User: A lone phenylalanine sits among the mostly polar residues of this site on bS20, a small ribosomal subunit protein from Chloroflexota. How does a nanobody fit against it?

Target: MPSIRSARVSNRRMLRNRSIRRSIRTYRTNAQRAFETGSLDESRTAASLVTRVLDKAARKGVIHPNKAARLKSRIAKKLNSIVS

Starting nanobody: QVQLQESGGGLVQAGGSLRLSCAASGNITSNMIMGWYRQAPGKERELVAGINGGGRADYADSVKGRFTISRDNAKNTVYLQMNSLKPEDTAVYYCAVWLVPRDPDGPIYKYWGQGTQVTVSS

Predicted complex (target, then binder):
Amino acid sequence: MPSIRSARVSNRRMLRNRSIRRSIRTYRTNAQRAFETGSLDESRTAASLVTRVLDKAARKGVIHPNKAARLKSRIAKKLNSIVS
Amino acid sequence: QVQLQESGGGLVQAGGSLRLSCAASGNITSNMIMGWYRQAPGKERELVAGINGGGRADYADSVKGRFTISRDNAKNTVYLQMNSLKPEDTAVYYCAVWLVPRDPDGPIYKYWGQGTQVTVSS
């Protein structure tokens, strides 16, 4: 049977991954609100934060790198629609 | 579909003022954002000012304090009051209207006017 220490490490990783996934949802929601206000500064800031959390999630294996790339591309296209 | 008609462009001396107007017609909703872009020769088009349905305005740093955007929702018209004009403000100014869909993965739908020339002589 796995050790008590091994079970605790596995549980901590699962909780951390859930926290990262929740963070992605929060940042994406905040970006959507920023886009809806029409504020350029808020939109740039929110898009940057989403990009950072997506890169982190991909590095930690929480989401597939292809998913992170796709979501980053969508955010960048929305921001570009506003700025230009 | 949305149609946009700009007016108010022209030639003005540095330090002068102009007021641009843009009337929107067609399938306009109050939650659309209205704004002004400009494109100078040899440069990329840039957002100058935007205003949402609730009246919250936002400006490019280069025009803050000199330009004021406003909208009249009853007339579906957006205005750009341009004061203390400089030669670097010379550009074609475009009216735009856009909608940010509630779907966070959905595209932004954007409509453009034909543009109006603003020329600021030194």
């Amino acid at each position: 049977m796995p050790s008590i220490r091994s079970a605790r490490v596995s549980n901590r990783r699962m909780l951390r991954n859930r926290s990262i996934r929740r963070s992605i949802r929060t940042y994406r929601t905040n970006a959507q609100r920023a886009f809806e206000t029409g504020s350029l500064d808020e939109s740039r800031t929110a898009a940057s934060l989403v990009t950072r959390v997506l890169d982190k999630a991909a590095r930690k294996g929480v989401i597939h790198p292809n998913k992170a790339a796709r979501l980053k591309s969508r955010i960048a296209k929305k921001l570009n629609s506003i700025v230009s | 579909q949305v149609q946009l008609q700009e007016s108010g462009g022209g030639l003005v001396q540095a330090g002068g003022s102009l007021r641009l107007s843009c009337a929107a017609s067609g399938n306009i909703t109050s939650n659309m954002i209205m704004g002004w872009y400009r494109q100078a020769p040899g440069k990329e088009r840039e957002l100058v000012a935007g205003i949402n349905g609730g009246g919250r305005a936002d400006y490019a740093d280069s025009v803050k304090g000199r330009f004021t955007i406003s909208r009249d929702n009853a007339k579906n018209t957006v205005y750009l009051q341009m004061n203390s004009l400089k030669p670097e403000d010379t550009a074609v100014y475009y009216c735009a209207v856009w909608l940010v869909p509630r779907d966070p993965d959905g595209p932004i739908y954007k409509y453009w006017g034909q543009g109006t020339q603003v020329t600021v002589s030194s």

Model: That residue is F35, on a largely helical surface. These structures and outcomes are computed, not measured, so even a believable effect on binding remains a prediction.

Numbering is sequential along each chain. Replaced residues are the binder's, and the partners they touch are the target's. Each variant is built on and compared with the working design, which changes only when a variant beats it.

User: What do W98Y and P104L do in CDR3? W98 grazes I82, and P104's backbone hydrogen-bonds to K78.

Model: The pair is predicted to be advantageous and becomes the working design. Y98 packs against I82, while L104 keeps the K78 bond, adds a backbone bond to R28 and rests on R28 and Q32. Both probably fill space better.

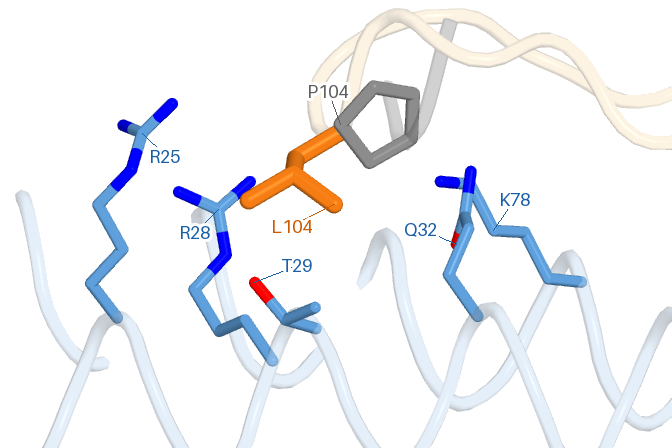
P104L near R28, Q32 and K78, with the old side chain gray, the new orange and target residues blue. In every panel, a dashed line is a polar contact in that particular model; the text follows the consensus of the predictions, so the two can differ.

User: What about I33K, R56T and K110L? I33 rests on E36, R56 touches T37 and salt-bridges E42, and K110 lies against S81, bonding to its backbone.

Model: These are predicted to be severely damaging. No reliable pose emerges, so lost polar contacts are only a possible cause.

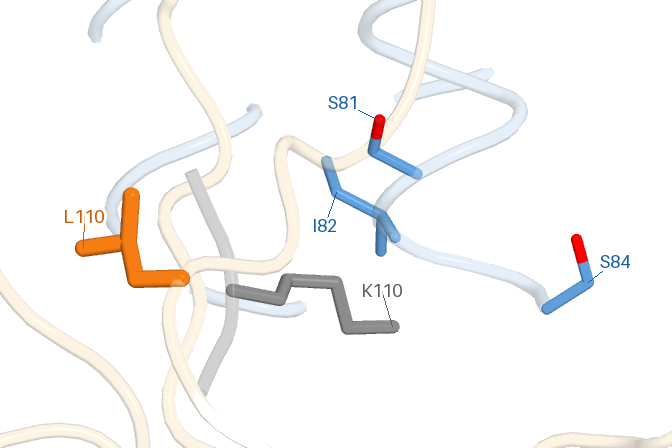
K110L near S81, laid onto the earlier pose.

User: And R56S, Y98M, R102T and K110H? Besides the E42, I82 and S81 contacts, this involves R102, which skims Q32.

Model: The prediction is again severe damage, without a dependable pose. Both this variant and the previous one replace R56 and K110, so either could matter.

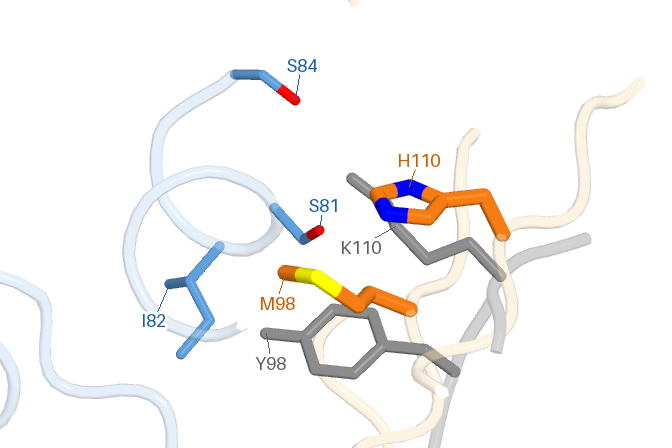
K110H and Y98M near S81, I82 and S84.

User: How do G50A, D58N and G106L fare? G50 has no steady partner, D58 touches S39 and bonds to L40's backbone, and G106's backbone bonds to K78.

Model: They are predicted to be advantageous and are carried forward. N58 bonds to T37's backbone and packs on G38 and S39, A50 brushes G38, and L106 keeps the K78 bond. A neutral amide may suit a loop bordered by the target's acidic D41 and E42.

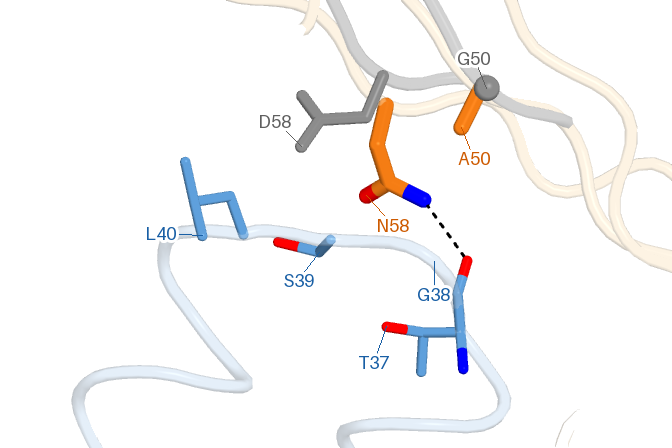
D58N and G50A beside target residues T37 to L40.

User: What of I33V, M34W, P101S and L106G? I33 touches E36 and G38, M34 has no steady partner, and the backbones of P101 and L106 bond to Q32 and K78 respectively.

Model: This set, predicted to be advantageous, joins the working design. V33 keeps E36, W34 stays off the target, and both backbone bonds persist. The binder's Y98 now bonds to F35's backbone and regains I82 packing lost in the previous variant, perhaps because CDR3 settles differently.

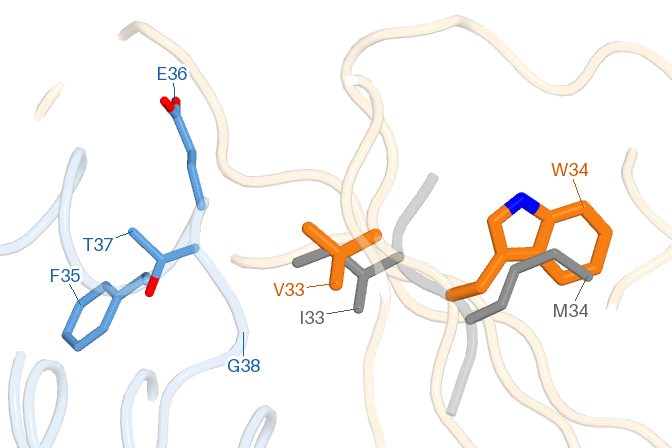
I33V and M34W near F35, E36 and G38.

User: Suppose we take V33G, A50H, R56S and V100L. V33 touches E36, A50 touches G38, R56 pairs with E42, and V100 covers Q32, F35 and E36.

Model: The combination is predicted to be highly damaging. H50 keeps G38 and L100 trades Q32 for K78, but G33 and S56 lose steady contact, which probably costs most.

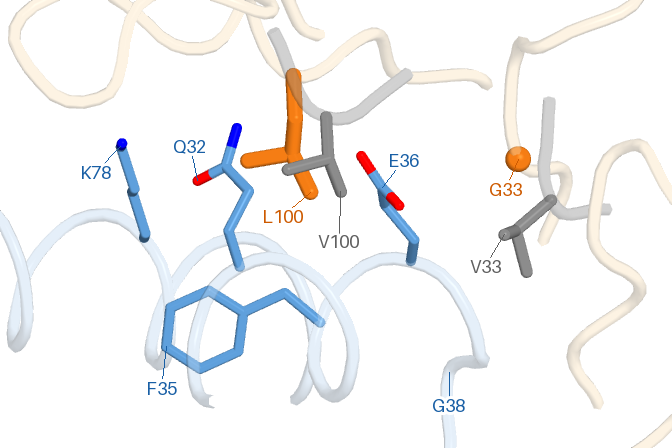
V100L and V33G near Q32, F35, E36 and K78.

User: And Y98F with D103E? Y98 holds F35 and I82, while D103 barely reaches Q32 and K78.

Model: Though chemically modest, the pair is predicted to be very damaging. E103 gains a backbone bond to K78 and F98 still packs on I82, but the F35 bond disappears. That suggests the tyrosine hydroxyl matters, although it isn't tested alone.

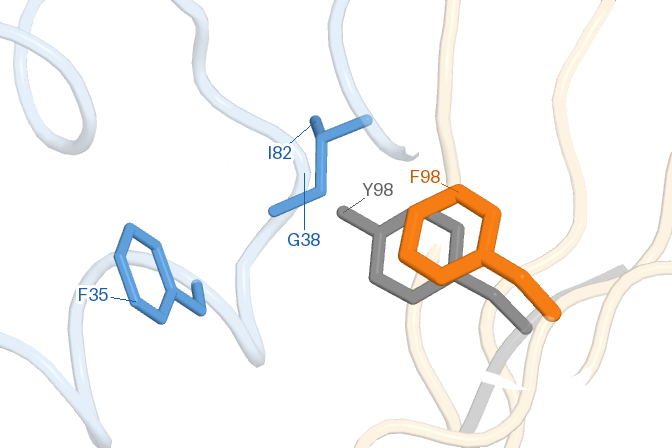
Y98F near F35, G38 and I82.

User: What happens with R56I, N58F, V100N and K110L? The originals engage E42, T37, F35 and S81 respectively.

Model: Heavy damage is predicted, and the pose is uncertain. Three polar residues turn hydrophobic and a hydrophobic one turns polar, plausibly mismatching several partners.

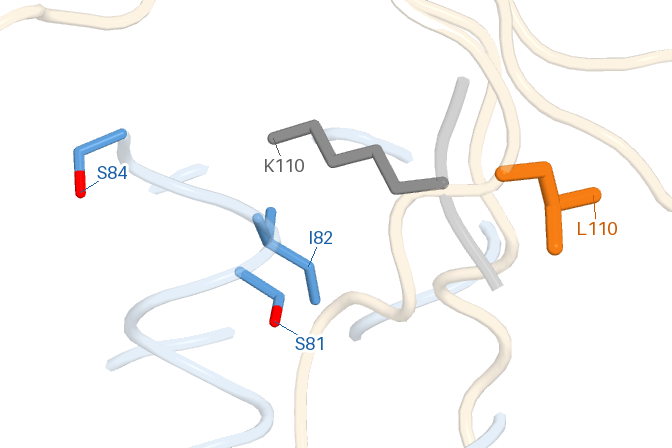
K110L near S81 and I82, laid onto the earlier pose.

User: What about N58D, Y98K, D103F and I108R? N58 and Y98 bond to the target's backbone, D103 has glancing contacts, and I108 lies across K78, S81 and I82.

Model: They are predicted to be strongly damaging, leaving no trustworthy pose. Positive charges may sit poorly against hydrophobic I82 and basic K78.

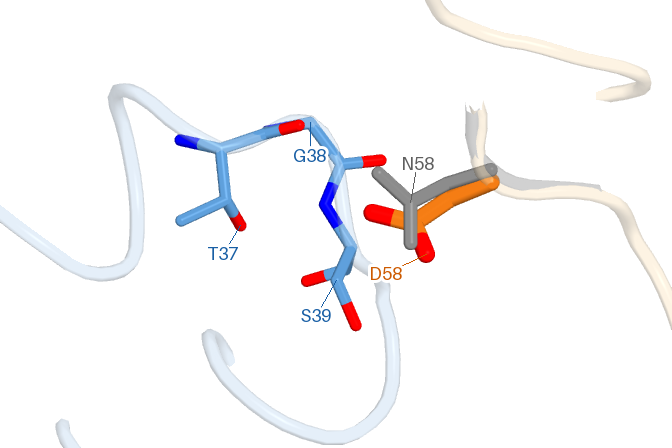
N58D near T37, G38 and S39, laid onto the earlier pose.

User: Consider A50Q, N52T, Y98F and L104R. A50 touches G38, N52 and Y98 bond to the backbones of E36 and F35, and L104 rests on R28 and Q32.

Model: This variant is predicted to be badly damaging. Q50 gains bonds to the G38 and L40 backbones, but the E36 and F35 bonds vanish. R104 also brings positive charge close to R28, probably repelling it.

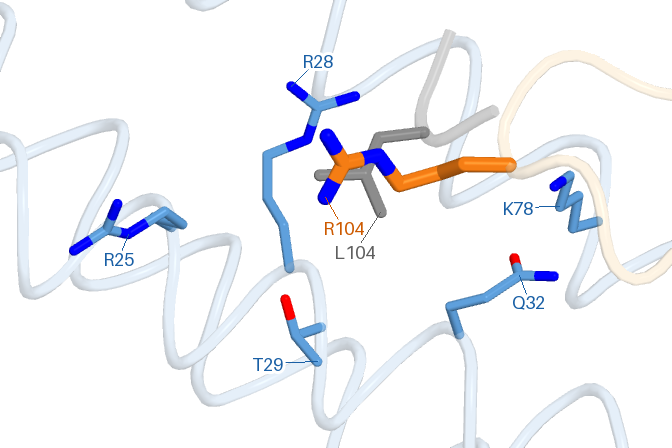
L104R near R28, Q32 and K78.

User: How about D103N and I108A? D103 hardly touches the target, whereas I108 spans K78, S81 and I82.

Model: Together they are predicted to be severely damaging. N103 gains a backbone bond to K78, but A108 reaches only K78. Alanine likely leaves a gap against the helix.

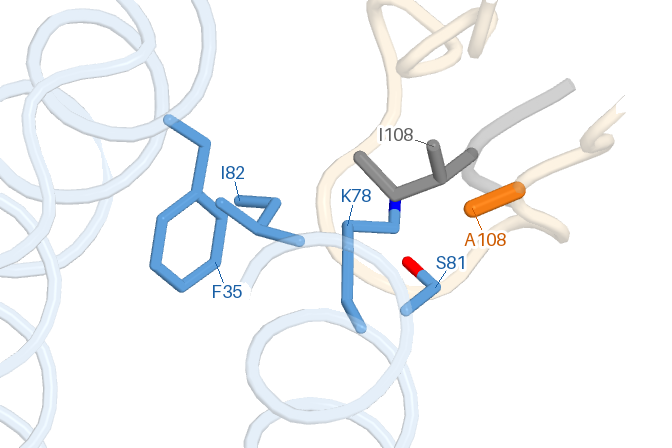
I108A near K78, S81 and I82.

User: And R56Y, V100A, S101T and D105E? R56 pairs with E42, V100 covers F35, S101's backbone bonds to Q32, and D105 salt-bridges R28 and R74.

Model: The set is predicted to be damaging, though less so than the other setbacks. Y56 hydrogen-bonds to E42, T101 keeps Q32, and E105 bridges R28 and R70. These polar contacts may cushion A100's loss of F35 packing.

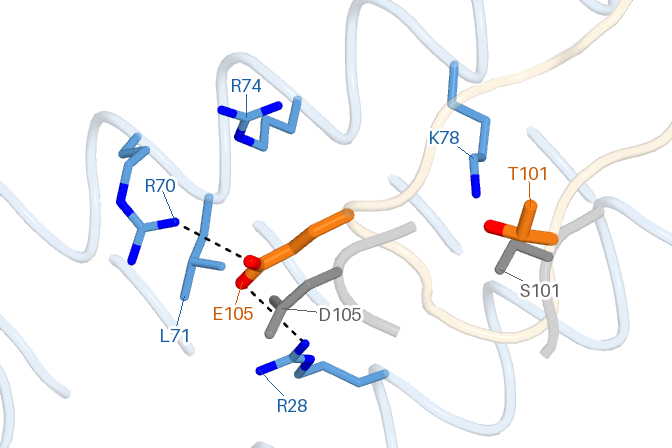
D105E and S101T near R28, R70 and R74.

User: What do A50I, N52G, S101E and L104F do? The originals contact G38, E36, Q32 and R28 respectively.

Model: They are predicted to be very damaging. I50 and E101 keep their partners, but G52 loses the E36 bond, F104 leaves Q32, and the binder's N58 loses its T37 bond. CDR2's grip appears to loosen.

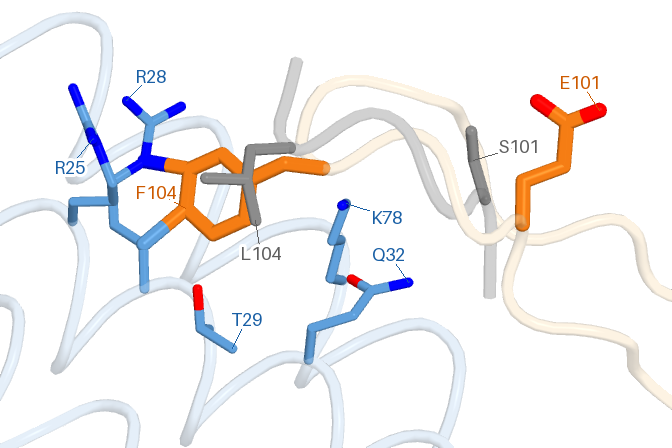
L104F and S101E near R28, Q32 and K78.

User: What about R56L and Y98V, where the originals pack on T37 and I82 and bond to E42 and F35?

Model: The predictions rate this as highly damaging. Both packing contacts survive while both polar bonds go, suggesting that hydrophobic contact alone is insufficient here.

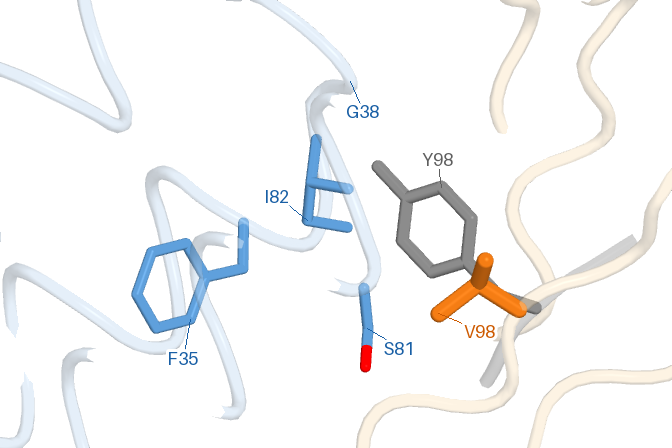
Y98V near F35 and I82.

User: And V33L, V100D and L104I? V33 touches E36, V100 covers Q32, F35 and E36, and L104 rests on R28 and Q32.

Model: Severe damage is predicted. L33 shifts to G38, and I104 packs more widely, reaching A31, F35 and I75. D100 salt-bridges K78 but abandons F35 and sits near acidic E36, probably a poor trade.

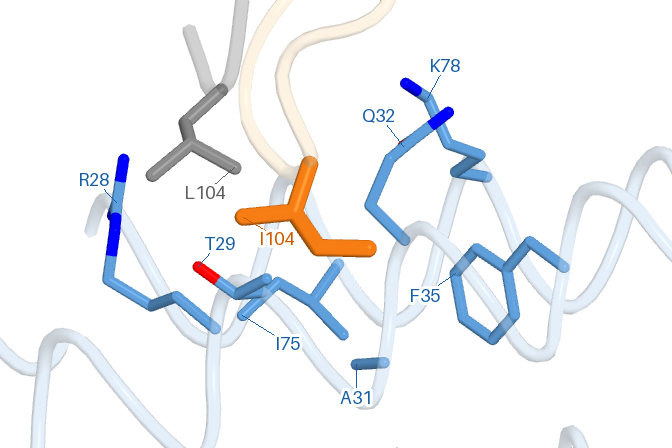
L104I near R28, A31, F35 and I75.

User: How do N58S, Y98V and D105E fare? N58 bonds to T37, Y98 to F35, and D105 to R28 and R74.

Model: The trio is predicted to be strongly damaging. E105 keeps both salt bridges, so the likelier causes are S58, which retains only S39, and V98, which loses steady contact.

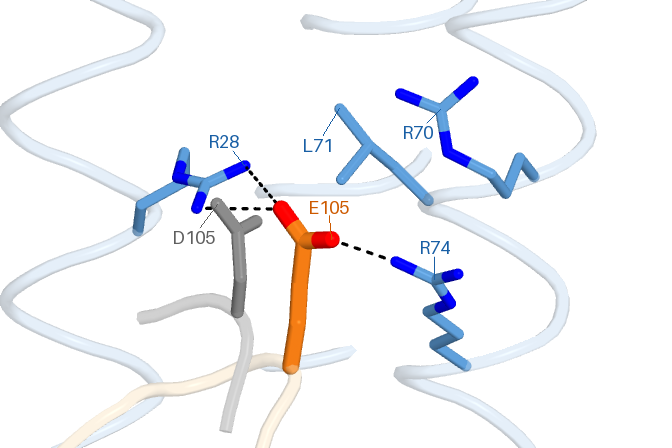
D105E near R28, L71 and R74.

User: What of Y98G, S101N, D103M and L104F? Y98 holds F35 and I82, S101 bonds to Q32, D103 skims K78, and L104 rests on R28.

Model: These are predicted to be badly damaging, with no credible pose. Removing the tyrosine side chain is one plausible cause.

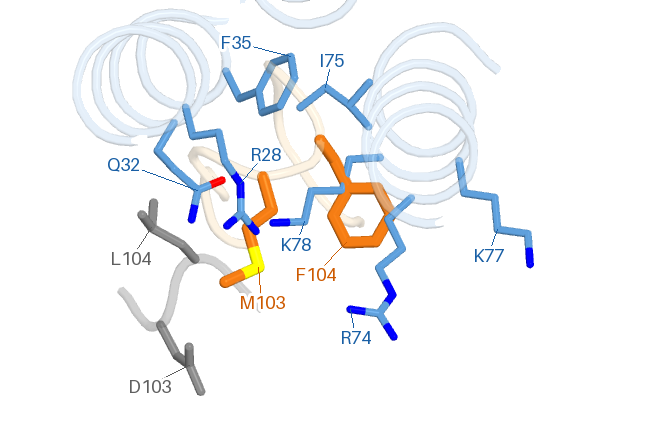
L104F and D103M near R28, Q32 and K78, laid onto the earlier pose.

User: And N58Q with D103K? N58 bonds to T37 and touches G38 and S39, while D103 grazes Q32 and K78.

Model: The pair is predicted to be very damaging. Q58 keeps only S39, and the binder's N52 loses its E36 bond. Glutamine may be too long, and K103, though still peripheral, adds positive charge near a basic surface.

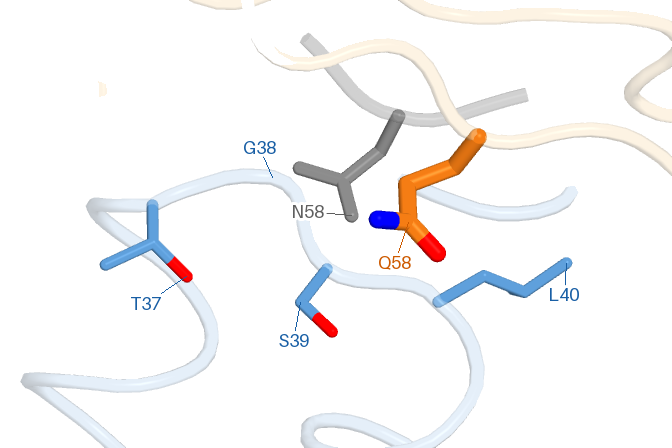
N58Q beside target residues T37 to L40.

User: What about N52K, N58S, D103N and G106D? N52 bonds to E36, N58 to T37 and G106 to K78, which D103 grazes.

Model: They are predicted to be severely damaging. The backbones of N103 and D106 bond to K78, but K52 and S58 lose the asparagines' bonds, probably weakening CDR2's hold.

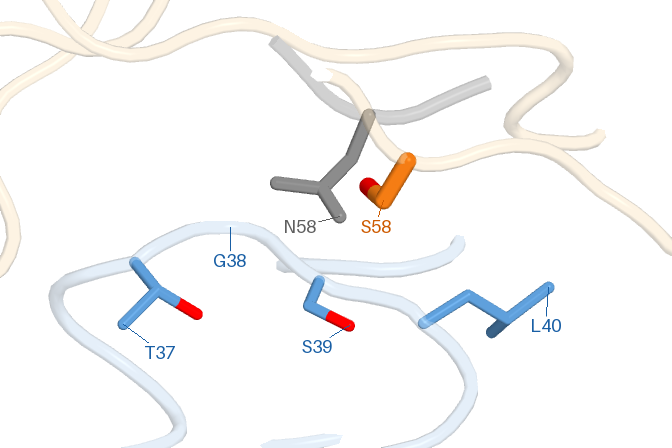
N58S near T37, G38 and S39.

User: Which design is best overall, and what does this target want?

Model: The working design carrying I33V, M34W, G50A, D58N, W98Y, P101S and P104L is predicted to be far better than the start, with a confidently modelled interface.

Final nanobody: QVQLQESGGGLVQAGGSLRLSCAASGNITSNMVWGWYRQAPGKERELVAAINGGGRANYADSVKGRFTISRDNAKNTVYLQMNSLKPEDTAVYYCAVYLVSRDLDGPIYKYWGQGTQVTVSS

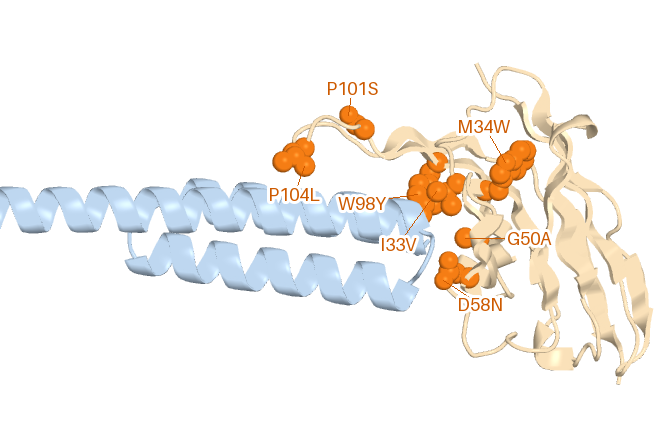
The final complex, target pale blue and binder pale orange, with changed side chains as orange spheres.

Because replacements come in groups, each position's role is inferred. In CDR2, the predictions favor N52 and N58 bonding to the target's backbone at E36 and T37, a small residue at 50, and R56 opposite E42.

In CDR3, they favor Y98 for both its hydroxyl and its ring, aliphatic V100, L104 and I108 against F35, R28 and I82 respectively, and acidic D105 between R28 and R74. K110 and the framework's Y37, L47 and W112 hold the target's tail, S81 to S84.

They disfavor charge at 98, 100, 104 or 108, shrinking V100 or I108, and giving up the polar bonds at 52, 56, 58 or 98, even where packing survives.